Side-chain swaps in an antibody against ferrous iron transport protein A

The target is ferrous iron transport protein A from Eubacteriales: MKENLHATKKANALCDLKKGQFGCVNGLDSSEGMNRRLQDIGLIEGTTVECVQLSPGGELAAYLVRGAVMALRTEDAAKVYINKM

The starting antibody Fv, numbered sequentially along each chain, is: VH: DVQLQESGPSLVKPSQTLSLTCSVTGDSITNNAWSWIRKFPGNRLEYMGFVFNERNIFYNPSLKSRISITRDTSKNQYYLDLNSVTTEDTATYYCANLAFDYWGQGTLVTVSA VL: DIVLTQSPATLSVTPGNSVSLSCRASQSLYIALHWYQQKSHESPRLLIKYASELQSGIPSRFSGSGSGTDFTLSINSVETEDFGMYFCQQRHTEPWTFGGGTKLEIK

Here is the predicted structure of the unmutated complex.
Amino acid sequence: MKENLHATKKANALCDLKKGQFGCVNGLDSSEGMNRRLQDIGLIEGTTVECVQLSPGGELAAYLVRGAVMALRTEDAAKVYINKM
Amino acid sequence: DVQLQESGPSLVKPSQTLSLTCSVTGDSITNNAWSWIRKFPGNRLEYMGFVFNERNIFYNPSLKSRISITRDTSKNQYYLDLNSVTTEDTATYYCANLAFDYWGQGTLVTVSA
Amino acid sequence: DIVLTQSPATLSVTPGNSVSLSCRASQSLYIALHWYQQKSHESPRLLIKYASELQSGIPSRFSGSGSGTDFTLSINSVETEDFGMYFCQQRHTEPWTFGGGTKLEIK
Repeated sequence: MKENLHATKKANALCDLKKGQFGCVNGLDSSEGMNRRLQDIGLIEGTTVECVQLSPGGELAAYLVRGAVMALRTEDAAKVYINKM
Repeated sequence: DVQLQESGPSLVKPSQTLSLTCSVTGDSITNNAWSWIRKFPGNRLEYMGFVFNERNIFYNPSLKSRISITRDTSKNQYYLDLNSVTTEDTATYYCANLAFDYWGQGTLVTVSA
Repeated sequence: DIVLTQSPATLSVTPGNSVSLSCRASQSLYIALHWYQQKSHESPRLLIKYASELQSGIPSRFSGSGSGTDFTLSINSVETEDFGMYFCQQRHTEPWTFGGGTKLEIK
């Protein structure tokens, strides 16, 4: 939901994290099915996420969420809203 | 640029609350999450927890009933309170940011009668 | 909690020789394993992040390798300033944990 991005100062998307940076999830704006999938693996409001690796081309990144590593395409990570930590 | 410095008592009696302050200069504390770490005699390190804001706080489960980490953005400081201490809480306490690339110099706290 | 086992506990070395320090994790960390140096009366200093990435300002004689459960810190041609404690640390699963350390001392 795009209101989450506009409602917070310094709101960023998950794809804005560089390797070694942390974010705190503050909303999801994907399809209903994708949102549920992301929530099931721990991307819920208040969760700390770390960017642990970026692909050479910048199209994918690996994120560490509650002990699970997941790769997300930039277009999907752009719909996960965070506060940079 | 960013500097952290711990302050507080060096001696605390058993059953009391250990209270420490970390003063942050060179950046606003609202731009990071901030940690407490301690090092016991014998070189064992323990991650105690972090504060980001009032909704995003983590405490090590081993300390959950005794620990509180808070911040005061107007003073650019964050705090550790550890309740009901015993001699086993004797350690050097460090403040650090979440990524651990900035550390305070550490402060030794001895818990003794 | 994830247990990190460092070996050896103490490593004696003559300056100029090379050494390797081991860190073994109780479960897979992917690459979320970091190395710190701590000298007497100092705060820990980040050397290697994400198993193999050299931190800015750290001499190139330090290197890291490994993934999963087995990680190695290597020091090529040890210098006198390198003596001290070395800790591995995982940030894969909370609570984040440290290894017990390896003391690097002059032989």

All structures and binding changes here are computed predictions, not measurements.

Problem 1. VH Leu98 rests on target Phe22. VL Tyr30 contacts target Val52, Gln53 and Val69, while VL Tyr50 covers target Lys19, Gly20, Glu50 and Val52. Is the target predicted to be bound less tightly after VH L98V, VL Y30L and VL Y50E?

Solution. Yes, far less tightly, and no reliable pose emerges. The new glutamate may repel target Glu50, but the three swaps cannot be judged separately.

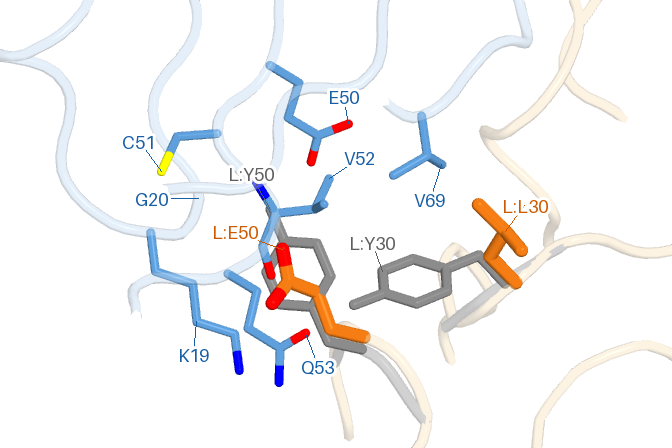
VL Y50E and Y30L are overlaid on the starting pose near target Glu50, Val52 and Val69, with old side chains gray, new ones orange and target residues blue. Throughout, dashed lines are the polar contacts of just the one model drawn; some don't hold up in repeat predictions, and the text doesn't count them.

Problem 2. The starting design remains the baseline. Is predicted binding gained or reduced with VH L98A alone, at the leucine touching target Phe22?

Solution. Greatly reduced, and the model cannot place the mutant with confidence. Alanine is probably too short to cover the target's aromatic ring.

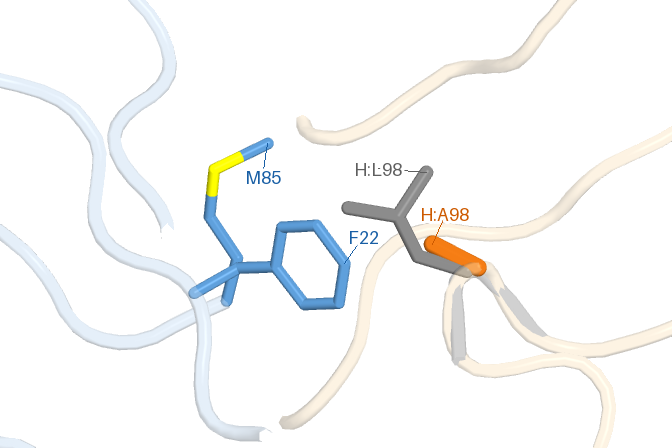
VH L98A is overlaid on the baseline pose beside target Phe22 and Met85.

Problem 3. VH Asn31 grazes target Met85, and VL Thr93 grazes target Gly67. Do VH N31W and VL T93Q make a better predicted binder?

Solution. No, a far worse one, with an uncertain pose. Such slight original contacts do not explain the drop.

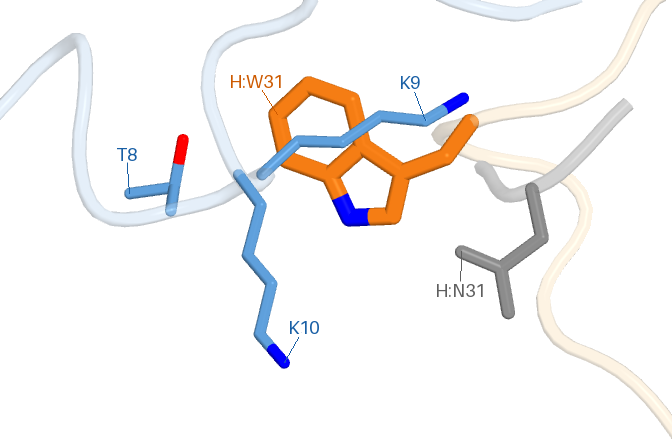
VH N31W appears with target Thr8, Lys9 and Lys10.

Problem 4. VL Tyr30 lies against target Val52 and Val69 and hydrogen-bonds to Gln53. VL His92 touches target Leu64 and hydrogen-bonds to the Gly67 backbone, while VL Pro95 has no lasting contact. Is the target expected to be held less tightly after VL Y30F, H92L and P95L?

Solution. No, more tightly, and this mutant becomes the baseline. VL Phe30 keeps both target valines, VL Leu92 meets target Gly67, and VL Leu95 still makes no lasting contact. This largely nonpolar patch may favor hydrophobic side chains, though no single swap can take credit.

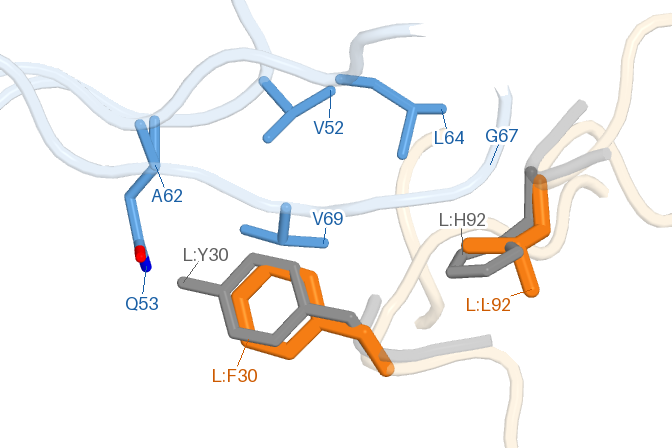
VL Y30F and H92L appear with target Val52, Gln53, Leu64, Gly67 and Val69.

Problem 5. VH Phe50 touches target Met85, and VL Tyr50 hydrogen-bonds to target Glu50. Is modelled binding gained or reduced with VH F50L and VL Y50H?

Solution. Sharply reduced, leaving no trustworthy pose. Both replacements are smaller, and either could loosen the packing.

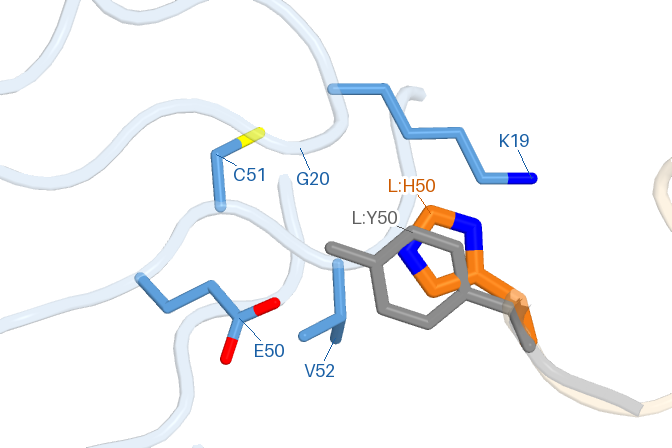
VL Y50H is overlaid on the baseline pose near target Lys19, Gly20 and Glu50.

Problem 6. Does VL Y50V alone, replacing the ring that spans target Lys19, Gly20, Glu50 and Val52, make a better predicted binder?

Solution. No, a much worse one that cannot be confidently positioned. Valine has no hydroxyl to offer target Glu50 and likely cannot span the patch.

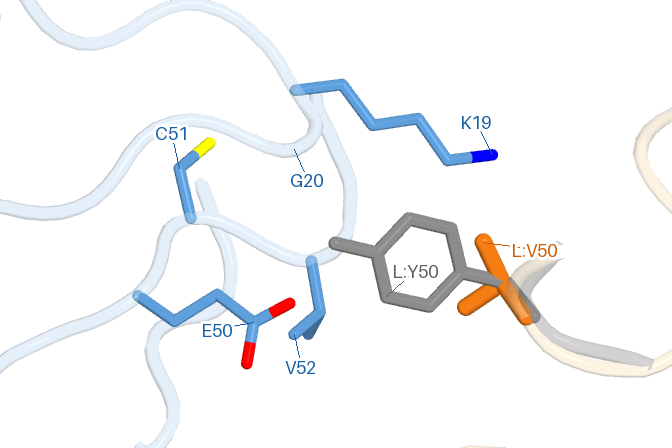
VL Y50V is overlaid on the baseline pose near target Gly20, Glu50 and Val52.

Problem 7. VH Phe52 sits against target Cys24, Asn83, Lys84 and Met85. Is the target predicted to be bound less tightly after VH F52W?

Solution. Yes, less tightly. Tryptophan keeps all but target Lys84. However, VH Ala33 loses target Met85, and VH Asn56 loses target Cys24 and its hydrogen bond to Thr48. The larger ring seems to displace its neighbors.

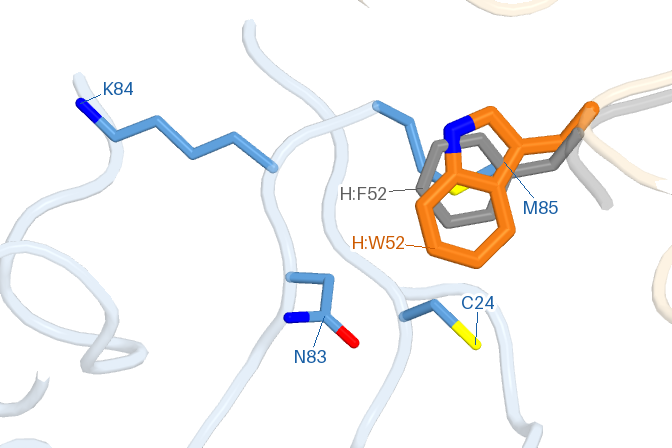
VH F52W appears with target Cys24, Asn83, Lys84 and Met85.

Problem 8. VH Asn31 brushes target Lys84 and Met85, VH Phe52 presses on that same chain end, and VL Phe30 covers target Val52 and Val69. Is computed binding gained or reduced with VH N31F, VH F52L and VL F30K?

Solution. Heavily reduced, with no dependable pose. A charge beside two valines is one plausible cause, and the lost VH ring is another.

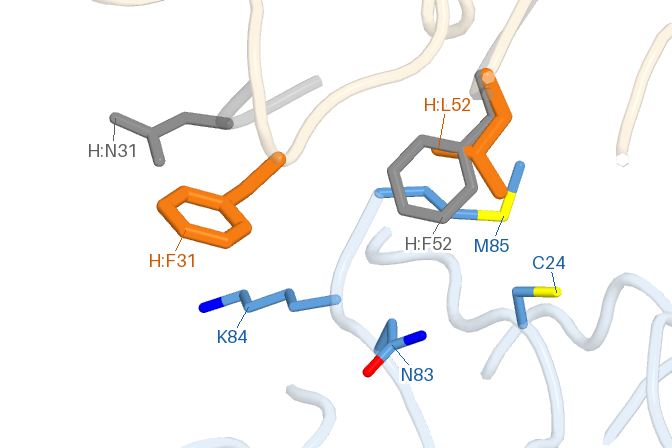
VH F52L and N31F are overlaid on the baseline pose near target Cys24, Lys84 and Met85.

Problem 9. VH Leu98 now touches target Phe22 and Met85, while VL Ala51 has no consistent contact. Do VH L98I and VL A51V make a better predicted binder?

Solution. Yes, they do, and both join the baseline. VH Ile98 touches only target Phe22, and VL Val51 finds no regular partner. Elsewhere, VL Ile31 gains target Val52, and VL Arg91 forms a salt bridge with target Glu50. Either swap may be subtly repositioning the loops.

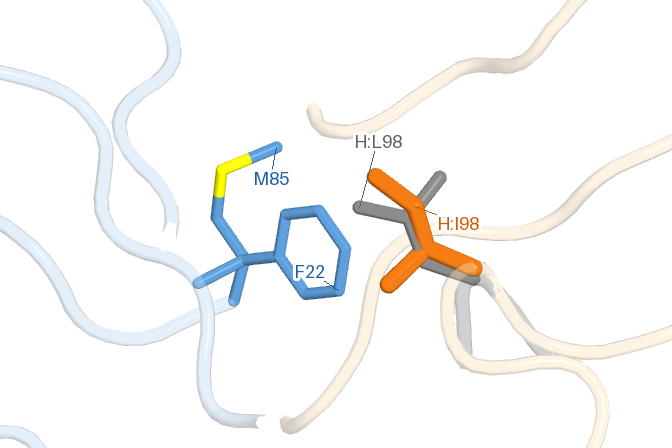
VH L98I appears with target Phe22 and Met85.

Problem 10. On this baseline, VH Phe52 still meets target Cys24 and Asn83 through Met85. Is the target expected to be bound less tightly after VH F52W?

Solution. Yes, less tightly again. The ring loses target Lys84, VH Asn32 and Ala33 lose target Met85, and VH Asn56 loses target Cys24. The repetition supports the idea that tryptophan crowds this site.

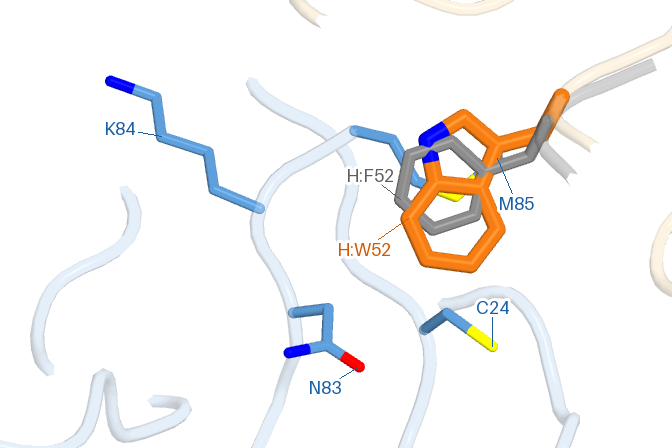
VH F52W is drawn beside target Cys24 and Asn83 through Met85.

Problem 11. VH Phe52 covers target Cys24 and the chain end, VH Ile98 meets target Phe22, and VL Ile31 meets target Val52 and Gln53. Is predicted binding gained or reduced with VH F52G, VH I98T and VL I31L?

Solution. Greatly reduced, and the pose is unresolved. Both VH swaps remove hydrophobic surface, a likely cost, though none of the three is tested alone.

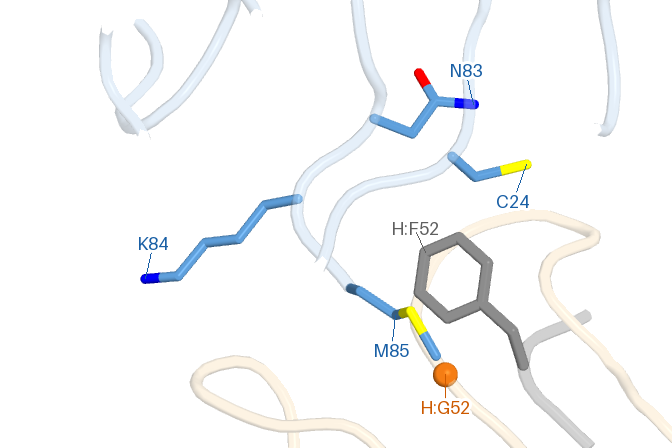
VH F52G appears with target Cys24, Asn83 and Met85.

Problem 12. VH Asn31 skims target Met85, VL Ile31 touches target Val52 and Gln53, and VL Tyr50 hydrogen-bonds to target Glu50 and the Gly20 backbone. Do VH N31D, VL I31P and VL Y50W make a better binder in the model?

Solution. No, a far worse one, without a convincing pose. Tryptophan lacks tyrosine's hydroxyl and proline may distort its loop, but the blame cannot be apportioned.

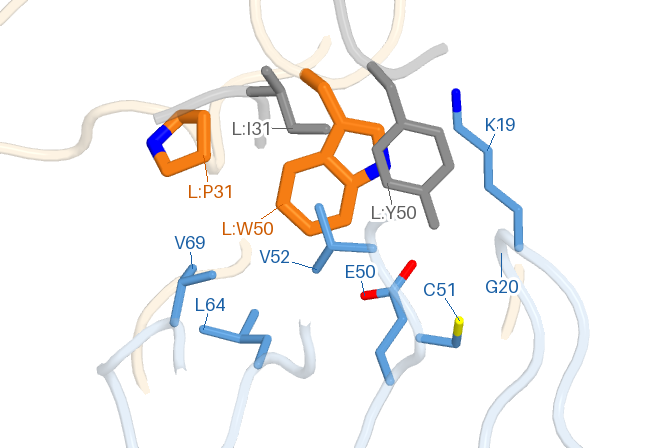
VL Y50W and I31P appear with target Gly20, Glu50, Val52 and Leu64.

Problem 13. VH Asn56 touches target Cys24 and hydrogen-bonds to target Thr48 and the Gly46 backbone. Is the target predicted to be held less tightly after VH N56F?

Solution. Yes, less tightly. Phenylalanine reaches target Cys24, Gly46, Thr48 and Met85 but forms neither hydrogen bond. VH Asn32 also stops packing against target Met85, as does VL Glu53 against target Lys19. The added surface apparently cannot repay these losses.

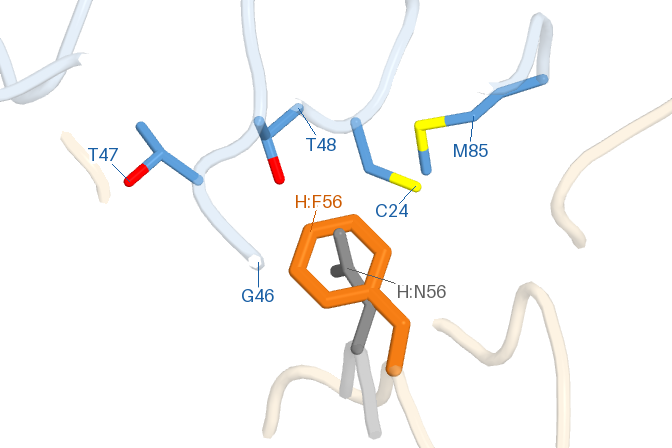
VH N56F appears with target Cys24, Gly46, Thr48 and Met85.

Problem 14. VL Arg91 makes a salt bridge with target Glu50. Is modelled binding gained or reduced with VL R91P?

Solution. Steeply reduced. Proline scarcely reaches target Glu50 and Leu64. VL Leu92 gains packing and a backbone hydrogen bond with target Gly67, but VH Asn56 loses its bond to target Thr48 and VL Tyr50 its packing against target Gly20. Besides removing a charge, proline probably reshapes the loop.

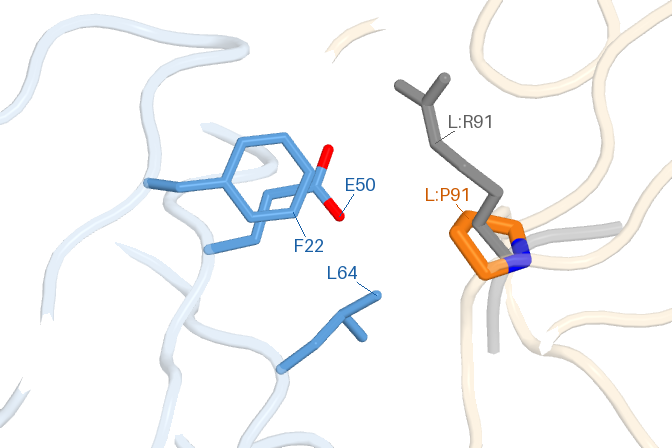
VL R91P appears with target Phe22, Glu50 and Leu64.

Problem 15. VL Tyr50 lies across target Lys19 and Val52 and hydrogen-bonds to target Gly20 and Glu50. Does VL Y50S make a better predicted binder?

Solution. No, a much worse one. Serine only brushes target Lys19 and Val52, and VL Arg91 loses its salt bridge. A hydroxyl seems of little use without the ring's reach and packing.

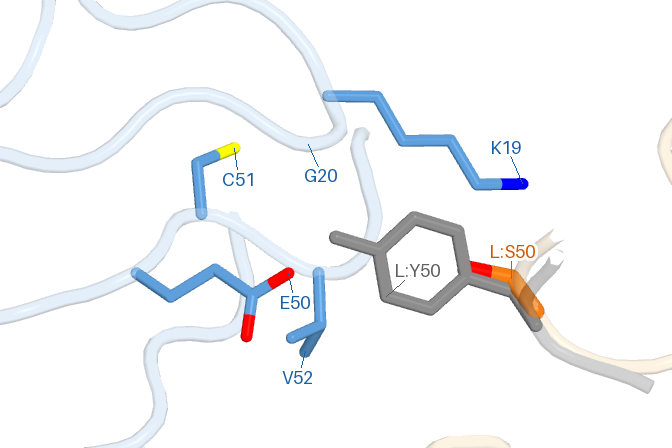
VL Y50S appears with target Lys19, Gly20, Glu50 and Val52.

Problem 16. VL Ala32 makes glancing contact with target Leu64. Is the target expected to be bound less tightly after VL A32L?

Solution. No, more tightly, and the swap enters the baseline. Leucine nestles against target Val52 and Leu64, probably filling a hydrophobic gap. VL Ile31 gives up target Val52, and VL Arg91 loses its salt bridge to target Glu50, which suggests that the bridge is dispensable.

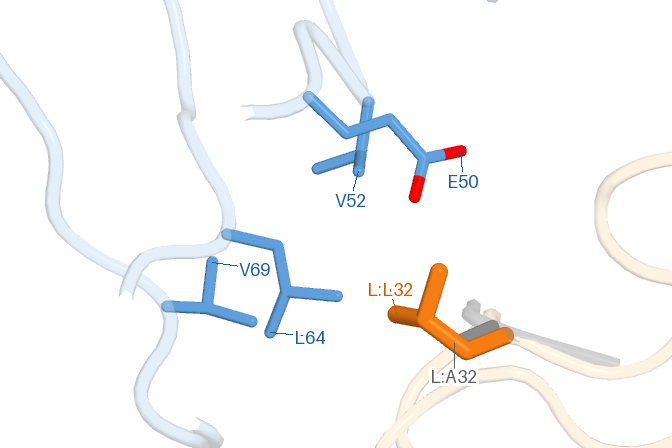
VL A32L appears with target Glu50, Val52, Leu64 and Val69.

Problem 17. VH Asn56 still touches target Cys24 and hydrogen-bonds to target Gly46 and Thr48, while VH Phe100 has no persistent contact. Is predicted binding gained or reduced with VH N56H and F100L?

Solution. Neither; it is about unchanged, so the baseline stands. Histidine keeps those contacts and adds packing with target Thr48 and Met85, while VH Leu100 makes no stable contact. Preserved hydrogen bonds may explain why this ring is tolerated, although the second swap clouds the comparison.

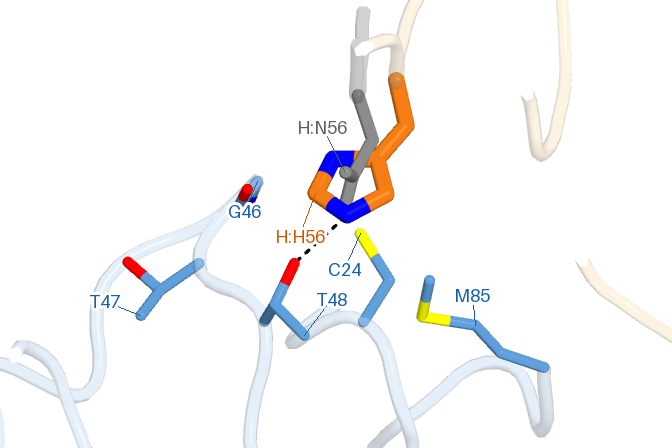
VH N56H appears with target Cys24, Gly46, Thr48 and Met85.

The best design, predicted to bind far better than the start, carries VH L98I with VL Y30F, A32L, A51V, H92L and P95L: VH: DVQLQESGPSLVKPSQTLSLTCSVTGDSITNNAWSWIRKFPGNRLEYMGFVFNERNIFYNPSLKSRISITRDTSKNQYYLDLNSVTTEDTATYYCANIAFDYWGQGTLVTVSA VL: DIVLTQSPATLSVTPGNSVSLSCRASQSLFILLHWYQQKSHESPRLLIKYVSELQSGIPSRFSGSGSGTDFTLSINSVETEDFGMYFCQQRLTELWTFGGGTKLEIK

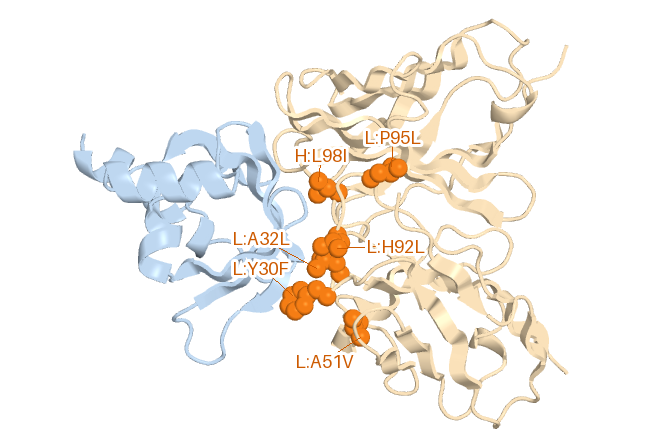
The final complex shows the target in pale blue and the binder in pale orange, with changed side chains as orange spheres.

The predictions favor hydrophobic side chains sized to fit the target's strands: VL Leu32 on target Val52 and Leu64, VL Phe30 on target Val69, and VH Ile98 with VL Trp96 on target Phe22. VH Phe52 covers target Cys24 and Asn83, and shares target Met85 with VH Asn32, Ala33 and Phe50.

They also favor well-placed polar groups: VL Tyr50 for target Gly20 and Glu50, and a hydrogen-bonding side chain at VH position 56 for target Gly46 and Thr48. VL Glu53, never swapped, pairs with target Lys19. They argue against small residues at VL position 50 or VH position 98, tryptophan at VH position 52, phenylalanine at VH position 56 and proline at VL position 91.